A phenylalanine on a loop of GlcT anchors the site this nanobody is modelled to cover, with several binder side chains gathered around it. The target is a PRD domain of that protein, from Staphylococcus epidermidis.

Target sequence: LGEDHVVQAVIESVNIINESGLITDDKNLVVALTDHIIYAYKRLKQHQMITNPFVIETKHLYSNAYNVARKVIDKLNKTLDVHFPEDEIGFIALHIASNSEKLSIH

Starting nanobody: EVQLVESGGGLVQPGGSLTLSCAASGFTIRDYIMAWYRQAPGKKRELVAGIRNKRLLSYMDSVKGRFTISRDNAKNSVYLQMNSLRAEDTAVYYCAALDINTGLYNYWGQGTLVTVSS

Modelled complex:
């Protein structure tokens, strides 16, 4: 895992999320995304399967966060030259939605 | 020491009910997705239900309407209310904690046996 690629992926992800207008605490999100992207990339390279039990439910409950997470994952796929499964969209969406206790059902 | 300890399993007749409990120690469940899995003899372990909070829950199709997952962060515990039990629900039930940051299950319990038999 190249550090430059991860830094680029985090910067791009934060930019996408900032442009969406959903963020209320940028610093905490950056830390969480950095850790998650590193782990997700390692899982994919090691062919580890993951299961996000809530992909469908997250799409309905946090639809705005889910749509932004899809854009993030699309960008990550290009930057890291990989193909993340939809389960990862769900986890990114949860990070966006969970970044603030005030995030509601959108 | 980190532990998840399941309890509440037992022998019950078809149509009966059981409540499973999972008590966590050594970490707080607040930040985890909590899940119940089950494994019947000769079968693969399968996800029964998962919970992040009271609005984000999921159930396998065959238990919807019969099972209810809940969590009590103050008691550091997760529950599975199982109603209208059927023979096919017979299995060892496991509690597990999914770390949202890593996407991996960090902790598993030892399991509690549920037997549904006439």
């Amino acid at each position: 895992l190249g550090e430059d690629h991860v830094v680029q992926a985090v910067i791009e992800s934060v930019n996408i999320i900032n442009e969406s207008g959903l963020i209320t605490d940028d610093k905490n999100l950056v830390v969480a995304l950095t850790d998650h992207i590193i782990y997700a990339y390692k899982r994919l390279k090691q062919h580890q399967m993951i299961t996000n039990p809530f992909v469908i439910e997250t799409k309905h409950l946090y639809s705005n966060a889910y749509n932004v997470a899809r854009k993030v994952i699309d960008k990550l796929n290009k930057t890291l030259d990989v193909h993340f499964p939809e389960d990862e969209i769900g986890f990114i969406a949860l990070h966006i939605a969970s970044n603030s206790e005030k995030l509601s059902i959108h | 020491e980190v532990q998840l300890v399941e309890s509440g399993g037992g022998l019950v007749q078809p149509g009966g009910s059981l409540t499973l409990s999972c008590a966590a120690s050594g970490f707080t469940i607040r930040d985890y997705i909590m899940a119940w899995y089950r494994q019947a003899p000769g079968k693969k372990r399968e996800l029964v239900a998962g919970i992040r909070n009271k609005r984000l829950l999921s159930y396998m199709d065959s238990v919807k309407g019969r099972f209810t997952i809940s969590r009590d962060n103050a008691k550091n515990s997760v529950y599975l209310q199982m109603n209208s039990l059927r023979a096919e629900d017979t299995a060892v039930y496991y509690c597990a904690a999914l770390d949202i940051n890593t996407g991996l299950y960090n902790y598993w319990g030892q399991g509690t046996l549920v037997t549904v038999s006439s």

Every structure here is computed, and each mutation's effect is inferred from a model's view of the interface rather than measured.

The loop residue is the target's Phe54, met at the start by Ile33 from the nanobody's CDR1 and by Arg52, Leu56 and Ser58 from CDR2. CDR3 reaches across to the target's helices at His36, Tyr39, Arg43, Phe91 and His95. Each candidate mutates the current lead, which is initially the starting nanobody.

What do L57I, N101S and T102I do together?

Prediction: They weaken binding. In the lead, Asn101 and Thr102 make backbone hydrogen bonds to the target's His36 and Arg43, while Leu57 is peripheral. The model cannot place this candidate reliably, and no single mutation can be blamed.

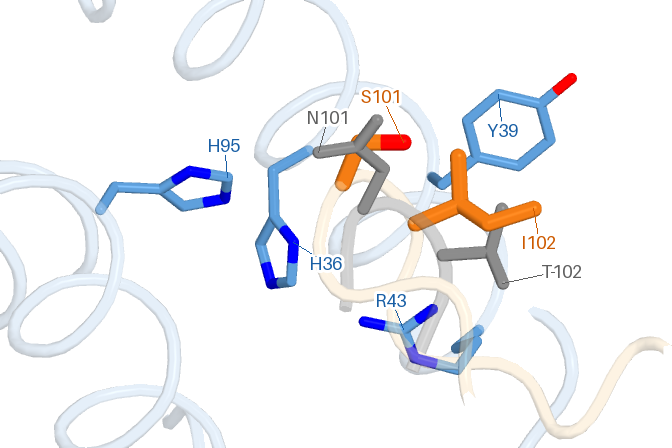
N101S and T102I near the target's His36, Tyr39 and Arg43, with old side chains gray, new ones orange and target residues blue. Throughout, dashed lines are the polar contacts of just the one model drawn; only those that persist from model to model count as bonds in the text.

How does R55V fare alone?

Prediction: The nanobody is less likely to bind, by the model. Its Arg55 rests against the target's Leu61. Valine may be too short in this setting, though there is no trustworthy structure to confirm that.

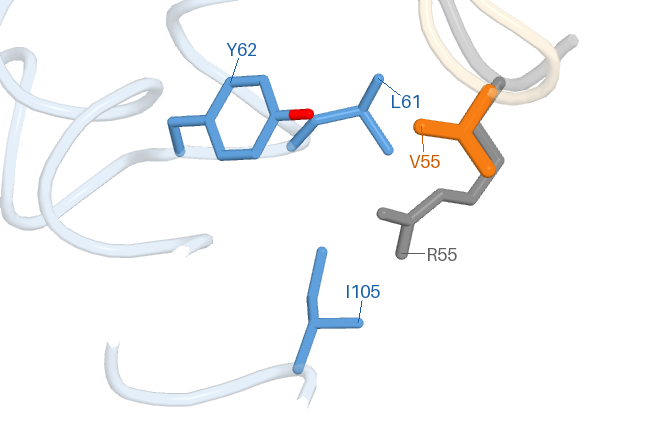
R55V with the target's Leu61 and Tyr62.

What about R52L, I100L and T102I?

Prediction: This trio is expected to be harmful. All three positions touch the target in the lead: Arg52 at Phe54, Ile100 at His36 and His95, and Thr102 at Tyr39 and Arg43. The new contacts are too uncertain to reveal a cause.

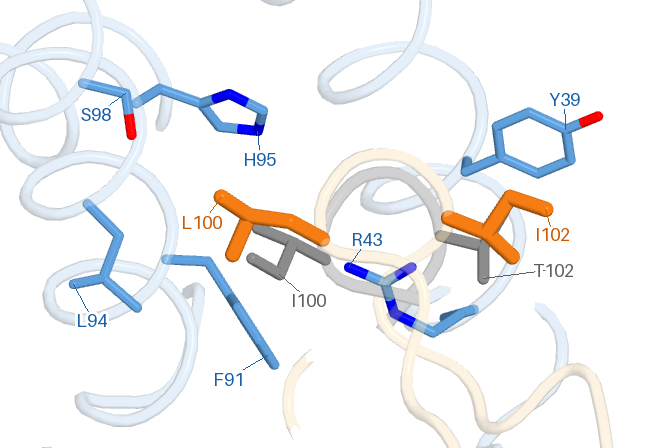
I100L and T102I among the target's Tyr39, Arg43, Phe91 and His95.

What happens with L56V, L57S and I100D?

Prediction: The modelled complex is destabilized, with no dependable arrangement. The binder's Leu56 normally nestles among the target's Phe54, Glu57, Leu61 and Leu94. Shortening it, or putting a charge in place of Ile100, could cost hydrophobic contact.

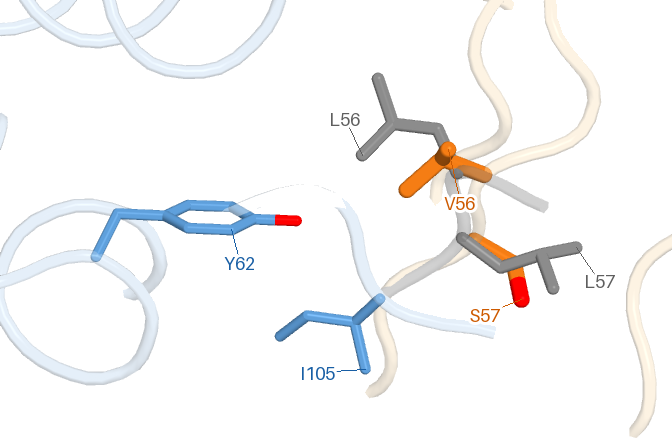
L56V and L57S, with the old binder laid onto the new pose, near the target's Tyr62 and Ile105.

How does the model respond to L57R, L98T and G103E?

Prediction: Binding is expected to weaken. In the lead, Leu98 leans on the target's Phe91 and Gly103 grazes the same ring. Polar replacements may suit that aromatic neighbor poorly, but the candidate's placement is unresolved.

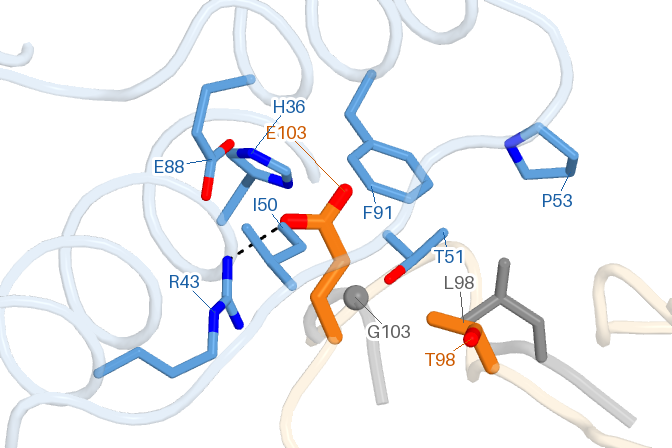
G103E and L98T around the target's Arg43, Pro53 and Phe91.

What does L57I do by itself?

Prediction: It is harmless, but brings no clear gain and is not kept. Either side chain only brushes the target's Phe54 and Glu57. This suggests the first candidate's trouble involved its CDR3 mutations.

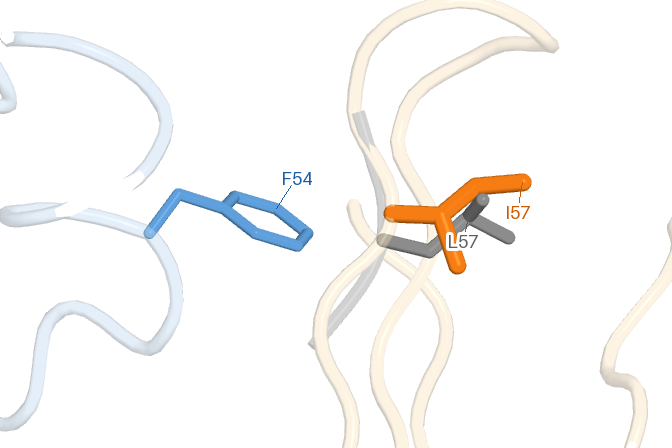
L57I beside the target's Phe54.

What if T102E puts a charge in CDR3?

Prediction: Computed binding is about the same, so the lead stands. Like threonine, glutamate lies against the target's Tyr39 and hydrogen-bonds to Arg43 through its backbone. No salt bridge appears, which may be why the charge adds little.

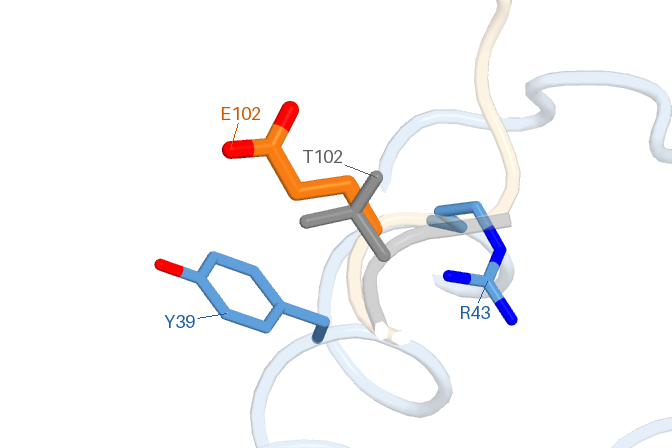
T102E with the target's Tyr39 and Arg43.

What comes of pairing R52L with L57I?

Prediction: The pair is probably harmful. Since L57I was neutral alone, suspicion falls on replacing the binder's Arg52, which lay against the target's Phe54. With no reliable new structure, that reading is tentative and specific to this lead.

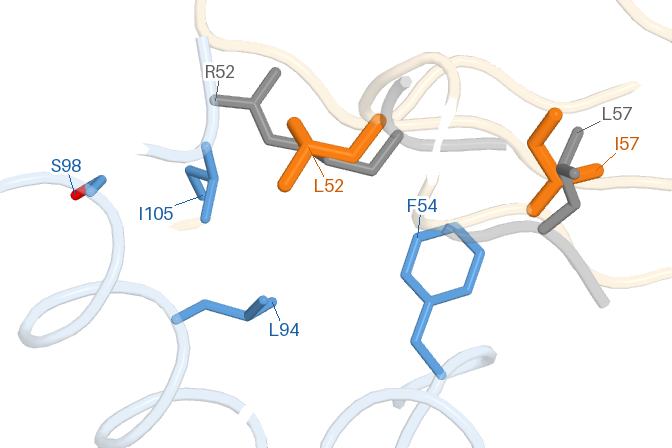
R52L and L57I near the target's Phe54 and Leu94.

How do I33L, T102K and G103L play out?

Prediction: By the model, binding becomes less likely. The mutations reshape a contact with the target's Phe54, bring a positive charge near its Arg43, and add bulk where glycine skimmed its Phe91. Any could hurt, and the uncertain geometry cannot separate them.

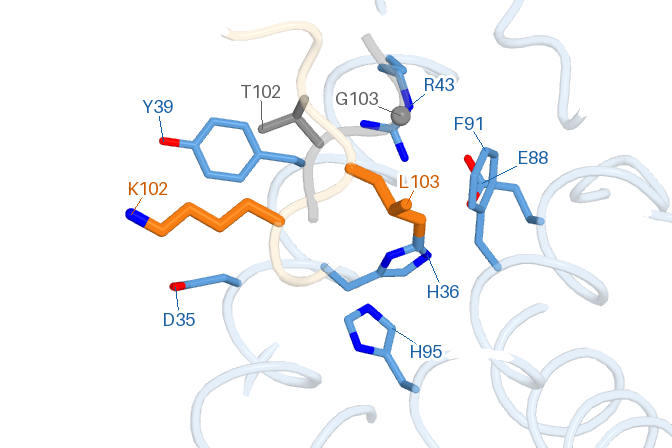
G103L and T102K among the target's Tyr39, Arg43 and Phe91.

What about combining I33A, R55V and L57I?

Prediction: Together they strengthen modelled binding, and this becomes the current lead. Ala33 still touches the target's Phe54, and Val55 its Leu61. In CDR3, Ile100 trades the target's His36 and His95 for Leu94, while Asn101 gains packing and a backbone hydrogen bond with His95.

Alone, R55V was harmful and L57I neutral. The smaller Ala33 may let the nanobody settle differently, but it was not tested separately, so the credit belongs to the combination.

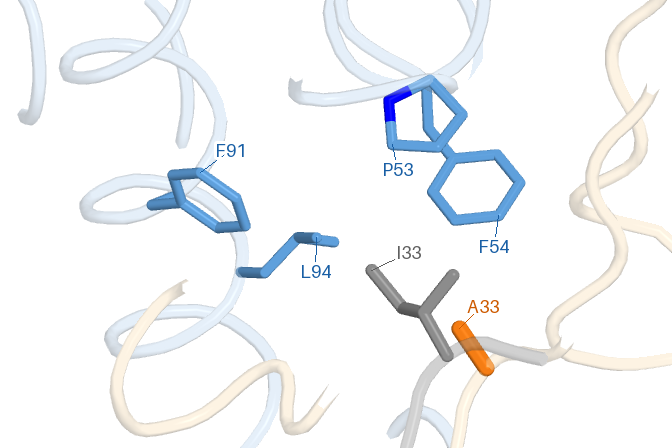
I33A with the target's Pro53, Phe54, Phe91 and Leu94.

What do I51M and L98T do to this lead?

Prediction: They severely destabilize the computed complex. The binder's Ile51 hardly reaches the target's Phe54, whereas Leu98 sits against its Pro53 and Phe91. Both candidates carrying L98T have lost ground, hinting that this spot needs a hydrophobic side chain. Still, methionine could also disturb CDR2, and no credible pose settles the matter.

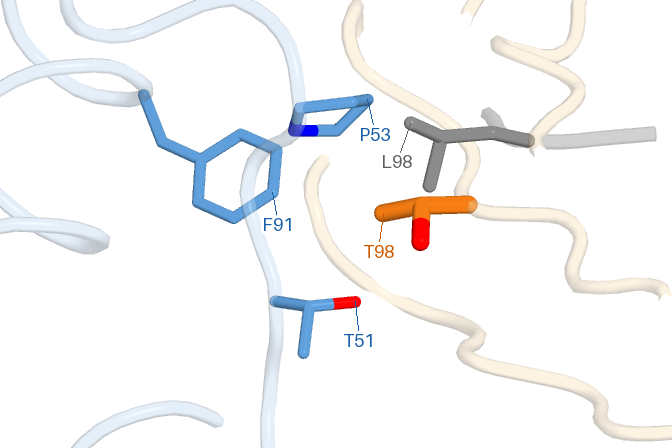
L98T by the target's Thr51, Pro53 and Phe91.

How does T102I fare on its own?

Prediction: It is helpful, and joins the current lead. Isoleucine keeps threonine's contacts with the target's Tyr39 and Arg43 and also reaches Asp35. Next door, the binder's Gly103 gains a backbone hydrogen bond to Arg43. A larger nonpolar side chain plausibly covers this helix face better. The earlier losses with T102I involved other mutations and a different lead, a reminder that a losing group can contain a useful change.

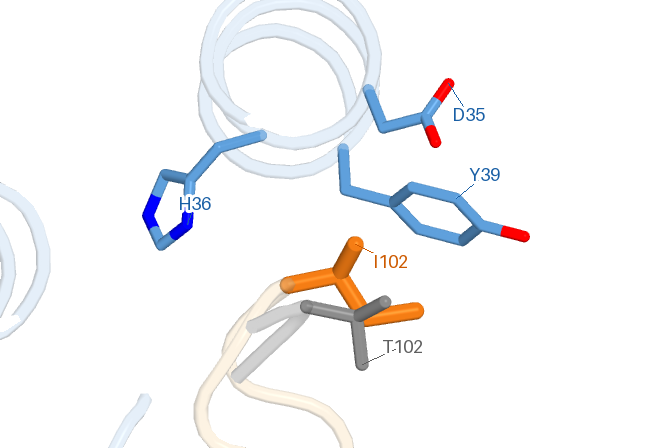
T102I with the target's Asp35, His36 and Tyr39.

What happens when R52L is paired with L104E?

Prediction: The pair is expected to stabilize the complex, and both mutations are carried forward. Where Leu104 only grazed the target's Tyr39 and Arg43, Glu104 presses against both and forms a salt bridge with the arginine. Leu52 preserves the contact with the target's Phe54. The charge pairing is the likelier source of the gain, given R52L's doubtful earlier showing, though neither mutation was isolated.

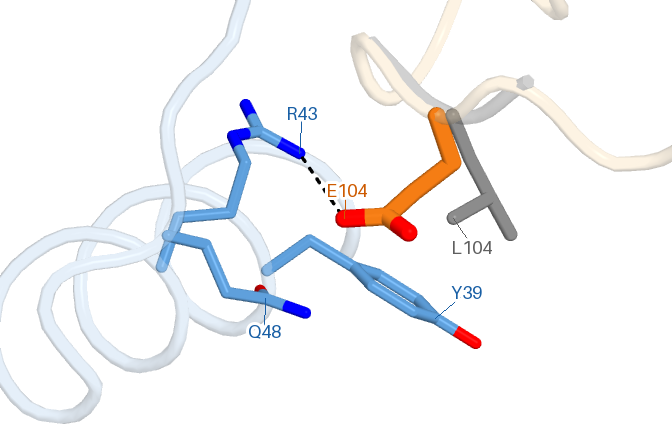
L104E with the target's Tyr39, Arg43 and Gln48.

Does moving a side-chain branch with L52I matter?

Prediction: Modelled binding is essentially unchanged, and the lead keeps leucine. Ile52 touches the target's Leu94 as well as Phe54, while the binder's Leu56 shifts from Phe54 to the target's Leu61. The changes may simply offset each other.

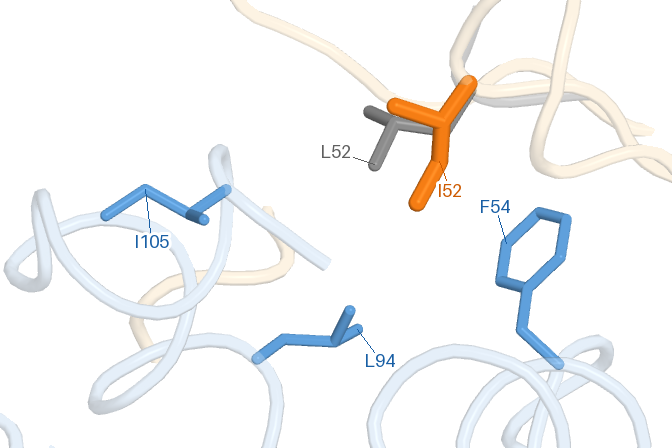
L52I near the target's Phe54 and Leu94.

The best design overall carries I33A, R52L, R55V, L57I, T102I and L104E. By the model, it is far more likely to bind than the starting nanobody, and its interface is confidently predicted.

Final sequence: EVQLVESGGGLVQPGGSLTLSCAASGFTIRDYAMAWYRQAPGKKRELVAGILNKVLISYMDSVKGRFTISRDNAKNSVYLQMNSLRAEDTAVYYCAALDINIGEYNYWGQGTLVTVSS

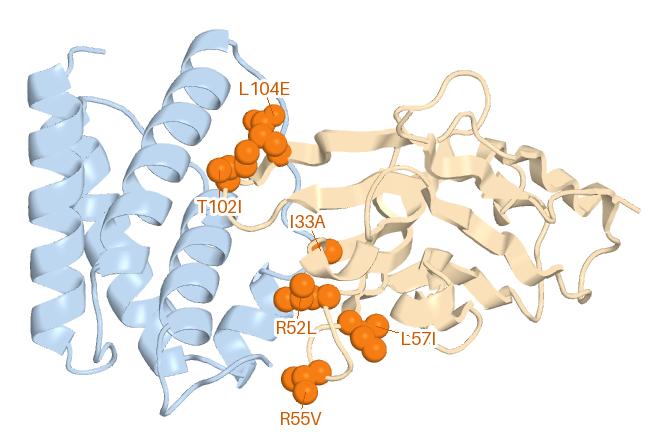
The whole final complex, with the target pale blue, the binder pale orange and side chains that differ from the start as orange spheres.

So what does this target want? Around its Pro53 and Phe54, the predictions favor a nonpolar cradle: a small Ala33 with leucines at binder positions 47, 52, 56 and 98, the last also covering the target's Phe91. The binder's Ser58 adds hydrogen bonds to the target's Glu57 and Pro53 backbone.

Along the helices, they favor a CDR3 whose backbone at positions 101 to 103 hydrogen-bonds to the target's His36, His95 and Arg43. Hydrophobic Ile102 suits the target's Tyr39, and acidic Glu104 its Arg43. Placement matters, since glutamate at binder position 102 brought no predicted gain.

The warnings come mostly from grouped mutations, so they are less certain. The predictions lean against polar replacements for the binder's Leu98 or Ile100, a shorter side chain at 56, a positive charge at 102, and bulk in place of Gly103.